An antibody Fv against arsenate reductase

An arginine on a helix of arsenate reductase (glutaredoxin) marks this site, offering both a charged tip and a long stem to pack against. None of these binders has been made or tested, and all structures and binding effects are predictions.

Target: MTESTESETLRIAFVCVQNAGRSQMVYSFAQREVEQRGLEDATELITGGTRPADHVHDEVVRAMRVVGIDLSGRTPREITFEETQESDYVITMGCSADDVCPAGWAGESRDWNLNDPDGKSAAEVGRIRDEVERRVTDLFDEVEPQL

Starting Fv: VH: QVQLQQSGAELVKPGASVKLSCKASGYDFDKTILYWVKQRPGQGLEWIGEIIPNPGEKNFNEKFKSKATLTVDKSSSTAYMQLSSLTSEDSAVYYCTREDYFDYWGQGTLVTVSA VL: DIQMTQSPASLSVSVGETVTITCRASENIGSSLAWYQQKQGKSPQLLVYAASNLADGVPSRFSGSGSGTQYSLKINSLQSEDFGSYYCQHSGVYYLTFGGGTKLEIK

Backbone model:
């Protein structure tokens, strides 16, 4: 009974191509939602890219400073099929779920159609950040009751 | 319309301090980084520092860290820069500007340090 | 800190000519580069952001290019209002550096 494969933790992966823009913002707001809601023991978050950049984009680091989040120490990393296979949700932004999710994987993929912040003005990156924050809030409003 | 309106010209003596203001309008002041730039007569541009009005994070060019003090009044959307222990090297036009690619600039404030 | 080396320091040209101003970064700065125009007695104005994007209202005779450590501002068919000073700038996260400037004068 208590030995079921039913997950006690909700595992969410946030994936883009470079792991230097959208997925870093999404991951950081998700971490903040987990902390603010007290969900640390109920959730596991991971982020990565299909072709990671060397660094988080400067304009993204600047935009996130405005909301009190420091991304300058983050290193973009490659997401693995193993990591996505372990996830209940894989949220993609600017990459294909087919490229990151294993065949036969039983979880749910979602595509968040977020504009790419790379090379954009501070105003445009700020708008993307604000949309990301809203979407992450909505995600945790949806999933928190299940936990 | 975005505007950055700076305080008027200052004529000051060596050793004094001066406080320059930059009043912002037409955008979300609290969520926008505000920067200060120095230009001596006939010279190029030099970044002094920046402030994020909310939560008040500051960052400085090391050259100016002991010279300049940056503050904001969020209720009036006004940024301030105080320059201390003035010398003739501080005679310049000082600009406030915003965002990461400085898309709007104040009109500049001339500071003249004269014995 | 990143050094920005801008050349030439000054340039005398005639209306209608094509001008190229260059900027070299001491290390790879990717697309984090801007160009500004400053006319005599005026505030600087943004021309190019993120190395190659024209700011709003900037005439199409201006173009920015480059990546890595080498960047250029090109002005095709120079107009009388284009004379003044030009600055490149590395827009870093915690440190910003201007190039030394290029004074563009009428010949």
């Amino acid at each position: 009974m208590t030995e079921s494969t039913e997950s006690e933790t909700l595992r969410i992966a946030f994936v883009c191509v470079q792991n230097a823009g959208r997925s870093q913002m999404v991951y950081s707001f998700a971490q903040r939602e987990v902390e603010q809601r007290g969900l640390e023991d109920a959730t596991e978050l991971i982020t990565g890219g299909t072709r990671p950049a060397d660094h988080v984009h400067d304009e993204v680091v600047r935009a996130m400073r405005v909301v009190g989040i420091d991304l300058s120490g983050r290193t973009p990393r490659e997401i693995t099929f193993e990591e996505t296979q372990e996830s209940d949700y894989v949220i993609t932004m600017g990459c294909s779920a087919d490229d990151v999710c294993p065949a036969g994987w039983a979880g749910e993929s979602r595509d968040w159609n977020l504009n790419d912040p790379d090379g954009k003005s501070a105003a445009e990156v700020g708008r993307i950040r604000d949309e990301v924050e809203r979407r992450v809030t909505d995600l945790f409003d949806e999933v928190e009751p299940q936990l | 319309q975005v505007q950055l309106q700076q305080s008027g010209a200052e004529l000051v003596k060596p050793g004094a301090s001066v406080k320059l203001s930059c009043k912002a309008s037409g955008y979300d002041f609290d969520k926008t980084i505000l920067y200060w730039v120095k230009q001596r007569p006939g010279q190029g541009l030099e970044w002094i520092g920046e402030i994020i009005p909310n939560p008040g994070e500051k960052n400085f060019n090391e050259k100016f860290k002991s010279k300049a003090t940056l503050t904001v009044d969020k209720s009036s959307s006004t940024a301030y820069m105080q320059l201390s222990s003035l010398t003739s090297e501080d005679s310049a036009v000082y600009y406030c500007t915003r965002e990461d690619y400085f898309d709007y600039w104040g009109q500049g404030t001339l500071v003249t340090v004269s014995a | 800190d990143i050094q920005m080396t801008q050349s030439p320091a000054s340039l005398s040209v005639s209306v209608g000519e094509t001008v190229t101003i260059t900027c070299r970064a001491s290390e790879n700065i990717g697309s984090s580069l801007a160009w500004y125009q400053q006319k005599q007695g005026k505030s600087p104005q943004l021309l190019v952001y993120a190395a190659s994007n024209l700011a709003d209202g900037v005439p199409s005779r201006f173009s920015g290019s480059g990546s890595g450590t080498q960047y250029s501002l090109k002005i095709n068919s120079l107009q009388s209002e284009d004379f003044g000073s030009y600055y490149c700038q590395h827009s870093g996260v915690y440190y910003l550096t201007f190039g030394g400037g290029t004074k563009l004068e009428i010949k």

Numbering runs sequentially along each chain. The arginine is target R62, which shares its helix with R65 and V66; a target loop from D118 to S121 lies nearby. Each step mutates the template, the best design so far.

Step 1 is heavy-chain I33E, in CDR-H1, where the isoleucine packs against target V66. Predicted binding is far weaker. No reliable pose emerges, probably because a carboxylate is costly to bury beside a valine.

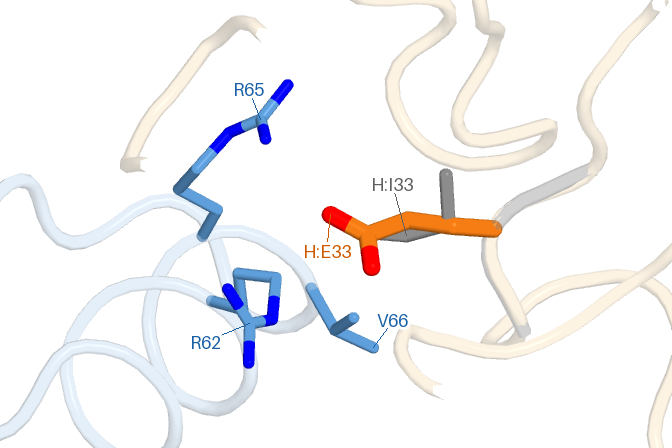
Heavy-chain I33E overlaid on the template pose near target R62, R65 and V66, with the old side chain gray, the new one orange and target residues blue. Throughout, dashed lines are the polar contacts of just the one model drawn; the discussion ignores those that don't recur across predictions.

Step 2, heavy-chain Y35V, replaces a CDR-H1 tyrosine that only grazes target R62. The variant is a poorer predicted binder. Valine makes no lasting contact, and heavy-chain D100 stops packing on target A122, so the ring may help support CDR-H3.

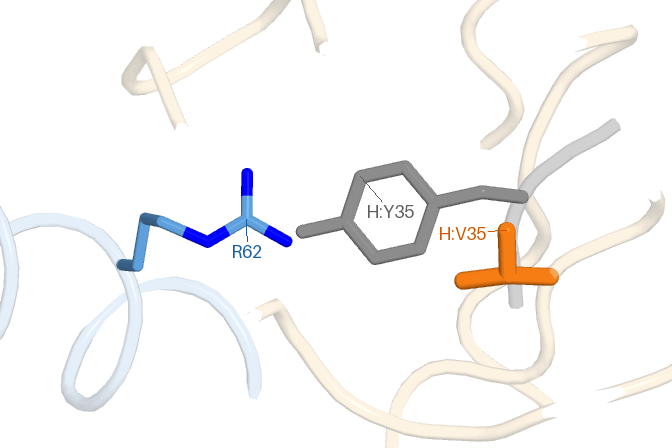
Heavy-chain Y35V with target R62.

Step 3 tries heavy-chain I33V, shortening the side chain that rests on target V66. It comes out behind in the prediction. Valine scarcely reaches V66, suggesting that this position needs length as well as nonpolar character.

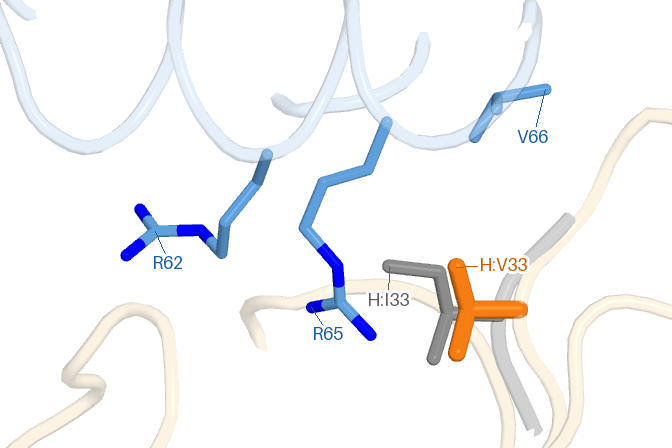
Heavy-chain I33V with target R62, R65 and V66.

In step 4, light-chain Y49E changes a framework tyrosine lying against target S121. This is predicted to destabilize the complex. Glutamate still touches S121, but packing by other residues on target V66, G119 and A122 disappears. The broad ring may help seat the whole Fv.

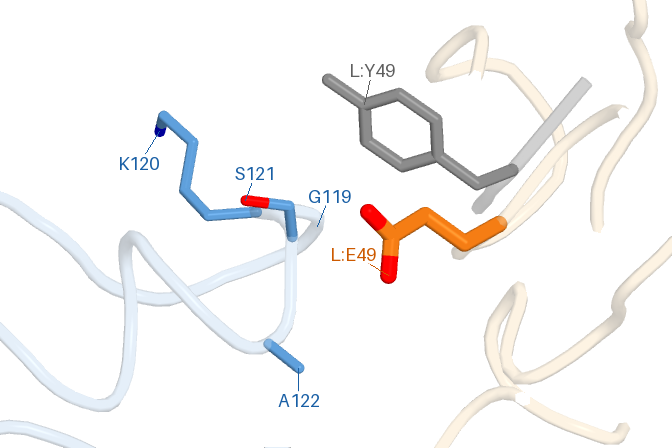
Light-chain Y49E with target G119, K120, S121 and A122.

Step 5 is heavy-chain I52L, at a CDR-H2 residue packed against target R65 and V66. The variant is expected to be a much weaker binder. Its pose is too uncertain to interpret, but since leucine is an isomer of isoleucine, shape probably matters.

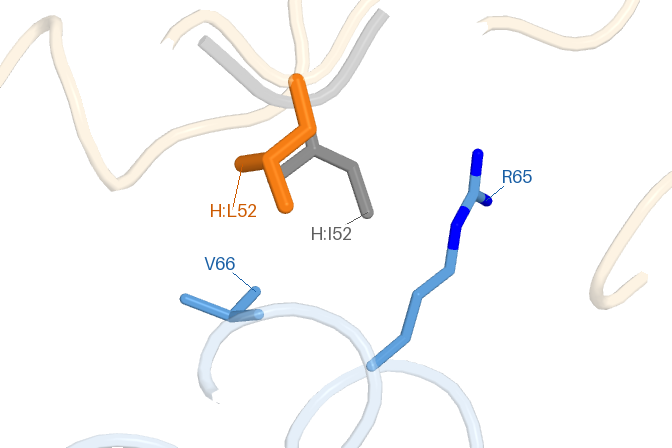
Heavy-chain I52L with target R65 and V66.

Step 6, light-chain Y94N, removes a CDR-L3 ring that leans on target R65. Predicted binding is weaker. Asparagine hardly meets R65, the salt bridge from heavy-chain E57 to R65 goes, and heavy-chain K31 leaves target V66. The ring plausibly holds R65 in position.

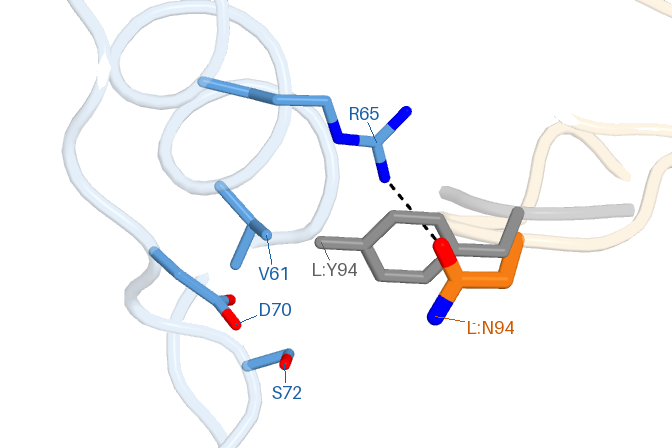
Light-chain Y94N with target V61, R65, D70 and S72.

Step 7 makes heavy-chain I52T, again at the contact with target R65 and V66. It falls far behind in the prediction, with no dependable pose. Threonine keeps the early branch but is smaller and polar; taken with leucine, this suggests that both shape and nonpolar bulk count.

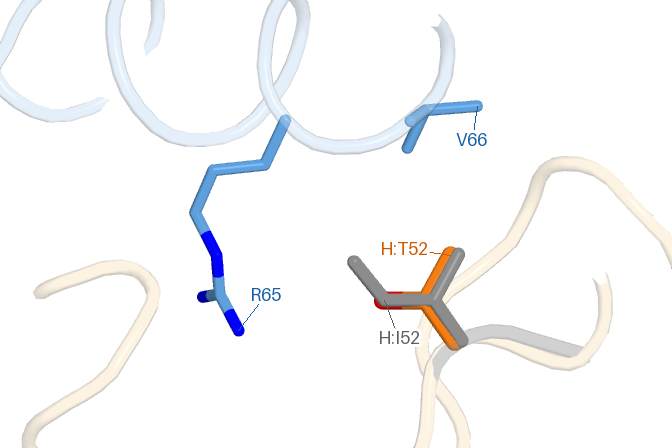
Heavy-chain I52T overlaid on the template pose, with target R65 and V66.

Step 8 is light-chain V93A. This CDR-L3 valine packs on target D58, V61 and R62, and a backbone hydrogen bond links it to R65. The variant is a better predicted binder and becomes the template. Alanine gives up only the R62 contact, while light-chain S32 gains packing on D58, light-chain Y94 gains packing on V61, and light-chain S91 adds a hydrogen bond to R62. The smaller side chain seems to let the loop settle closer.

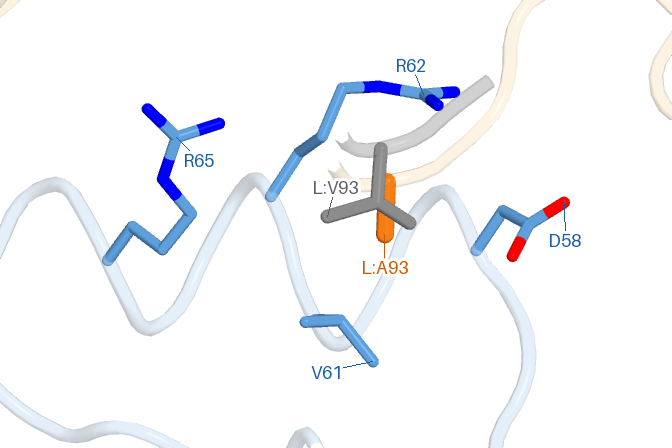
Light-chain V93A with target D58, V61, R62 and R65.

In step 9, heavy-chain K31R changes a CDR-H1 lysine that touches target V66. Predicted binding is about the same, so the template stands. Arginine keeps that contact and forms a salt bridge with target D130, but also approaches the positive target R129, which may cancel the benefit.

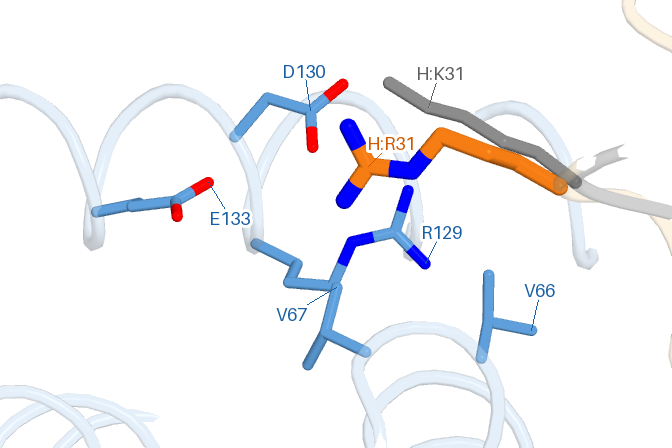
Heavy-chain K31R with target V66, V67, R129, D130 and E133.

Step 10 applies heavy-chain I33E to the updated template, where the isoleucine still sits on target V66. The result is a far poorer predicted binder, again without a reliable pose. Charge appears no more welcome here than before.

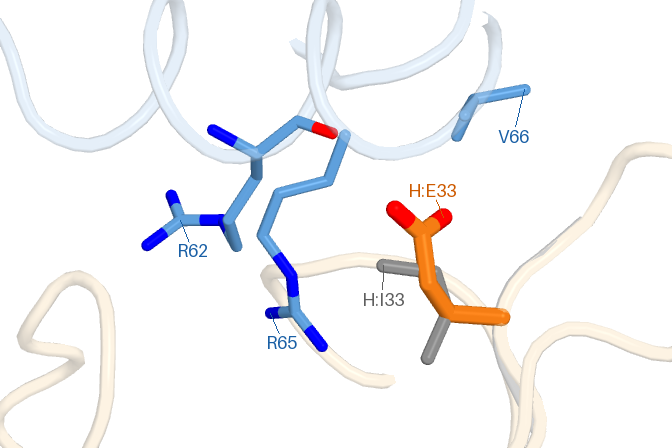
Heavy-chain I33E overlaid on the template pose, with target R62, R65 and V66.

Step 11, light-chain G92P, alters a CDR-L3 glycine with a backbone hydrogen bond to target R62. It is expected to be a weaker binder. Proline merely brushes target D58 and R62, and heavy-chain I33 and I52 both lose target V66. Its rigid ring likely prevents the backbone shape that glycine allows.

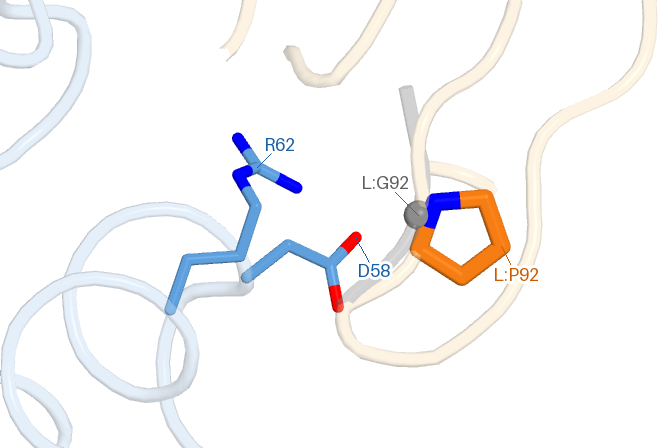
Light-chain G92P with target D58 and R62.

Step 12 combines heavy-chain E57D, D100Y and Y101F with light-chain Y94A. Beforehand, E57 and D100 form salt bridges with target R65 and R62, respectively, and D100 packs on R62 and A122. Y101 grazes target R62 and K120, while Y94 packs on target V61, R65 and S72 and hydrogen-bonds to D70. The set comes out behind in the prediction. Y100 packs on target E59 and R62, but both salt bridges go, F101 only skims K120, and A94 holds no contact. Light-chain A93 also trades its backbone hydrogen bond to R65 for one to target D58. A looser hold on R65 is a plausible cause, though no single mutation can be blamed.

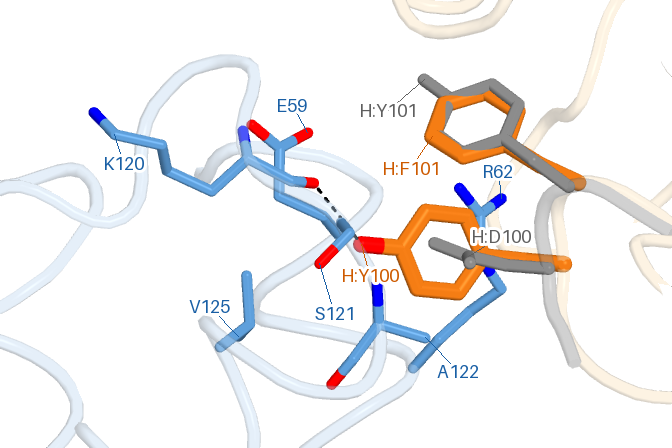
Heavy-chain D100Y and Y101F with target E59, R62, K120, S121, A122 and V125.

Step 13 is light-chain Y49N, at the tyrosine against target S121. Predicted binding is weaker. Asparagine only just reaches target G119, and contacts with target V66 and R62 are lost elsewhere. As with glutamate, a smaller polar group seems unable to stand in for the ring.

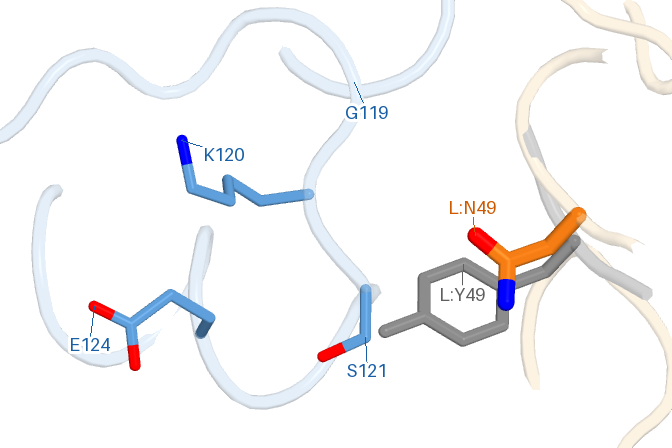
Light-chain Y49N with target G119, K120, S121 and E124.

Step 14 combines heavy-chain K31R and D100F with light-chain S91I and Y94F. In the template, K31 touches target V66, D100 pairs with target R62 and packs on A122, S91 hydrogen-bonds to R62, and Y94 contacts target V61, R65, D70 and S72. Together they are predicted to stabilize the complex, and all four enter the template. R31 bridges to target D130 and E133, still near R129. F100 spreads over target E59, R62, A122 and V125, while heavy-chain E50 takes up a salt bridge with R62. I91 makes only glancing contacts, and F94 keeps its packing without the D70 hydrogen bond. Broader packing with R62 still paired may explain the gain, but the credit belongs to the set.

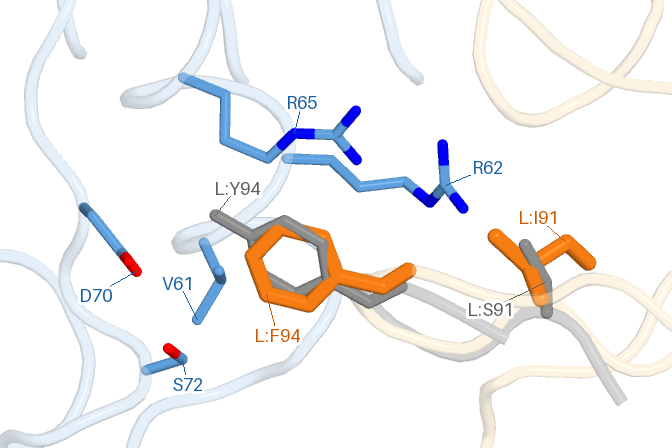
Light-chain Y94F and S91I with target V61, R62, R65, D70 and S72.

Step 15, heavy-chain F102D, changes a CDR-H3 residue with no consistent target contact. The variant comes out ahead in the prediction and is carried forward. Aspartate lightly touches target A123 and R127. Heavy-chain I33 gains packing on target R62, while heavy-chain R31 leaves target V66 and heavy-chain Y35 loses a hydrogen bond to R62. Attraction to R127 may help, but the contacts do not clearly explain the gain.

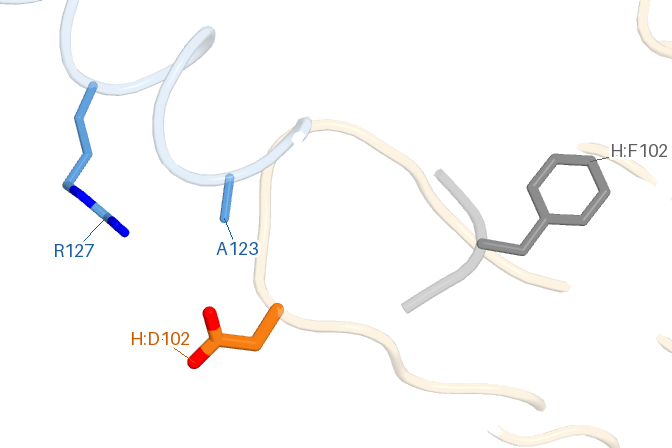
Heavy-chain F102D with target A123 and R127, the old binder overlaid on the new pose.

In step 16, heavy-chain T32I replaces a CDR-H1 threonine that grazes target V66. Predicted binding is much weaker. Isoleucine finds no stable contact, heavy-chain F100 shifts off target R62 toward A123, and light-chain S32 loses a hydrogen bond to target E59. The extra bulk may disturb neighboring loops.

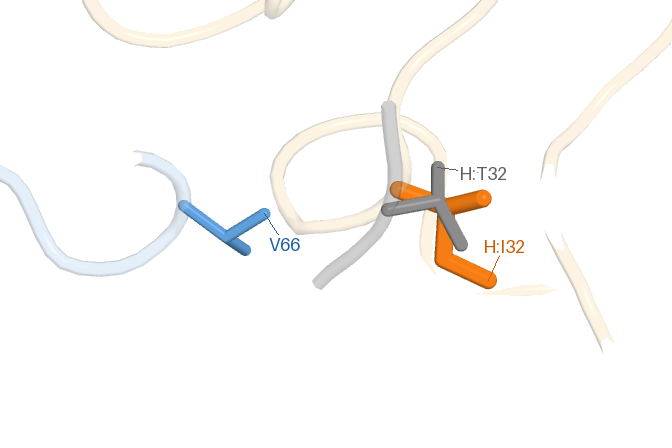
Heavy-chain T32I with target V66.

Step 17 is heavy-chain F100N, at a ring now packed against target R62, A63, V66, A122 and G126. The variant is a poorer predicted binder. Asparagine packs only on target A123, and is probably too small and polar to fill the space between the two helices.

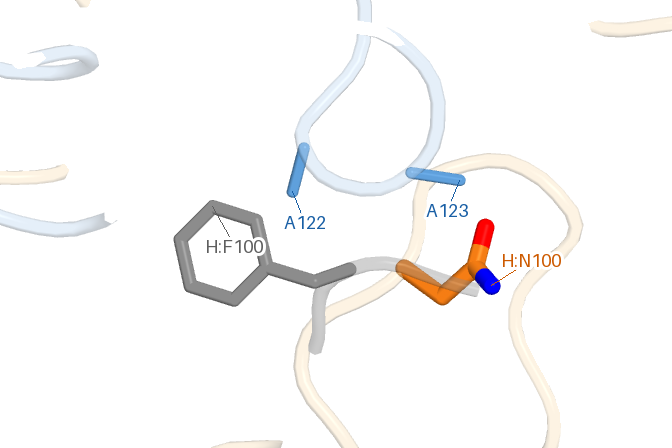
Heavy-chain F100N with target A122 and A123, the old binder overlaid on the new pose.

The best design is the template from step 15, carrying heavy-chain K31R, D100F and F102D and light-chain S91I, V93A and Y94F. It is expected to be a far stronger binder than the start, and its interface is modelled with confidence.

Final Fv: VH: QVQLQQSGAELVKPGASVKLSCKASGYDFDRTILYWVKQRPGQGLEWIGEIIPNPGEKNFNEKFKSKATLTVDKSSSTAYMQLSSLTSEDSAVYYCTREFYDDYWGQGTLVTVSA VL: DIQMTQSPASLSVSVGETVTITCRASENIGSSLAWYQQKQGKSPQLLVYAASNLADGVPSRFSGSGSGTQYSLKINSLQSEDFGSYYCQHIGAFYLTFGGGTKLEIK

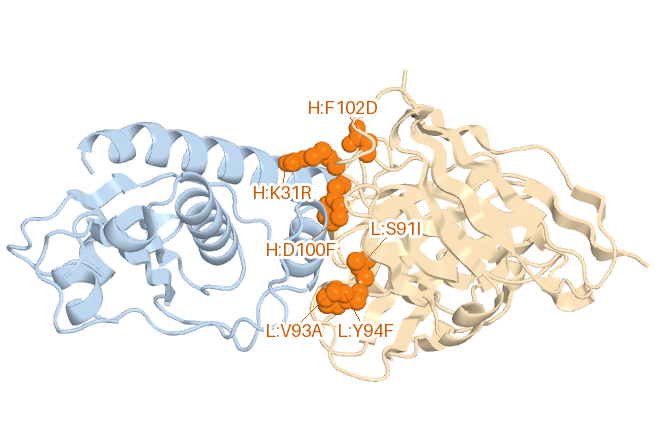
The final complex, with the target pale blue, the binder pale orange and side chains that differ from the start as orange spheres.

The predictions favor a binder built around target R62, R65 and V66. Heavy-chain E50, E57 and E99 supply acidic partners for the arginines, although none is tested alone. Isoleucines at heavy-chain 33 and 52 cover V66, and phenylalanine at heavy-chain 100 spans the helices bearing R62 and A122. The light chain does best with glycine at 92, alanine at 93, an aromatic ring at 94 against R65, and tyrosine at 49 against the target loop. At the rim, aspartate is favored at heavy-chain 102, while arginine at heavy-chain 31 makes little difference on its own. The changes to avoid are charge, shortening or altered branching at the two isoleucines, extra bulk at heavy-chain 32, proline at light-chain 92, and small replacements for the rings at heavy-chain 35 and 100 or light-chain 49 and 94.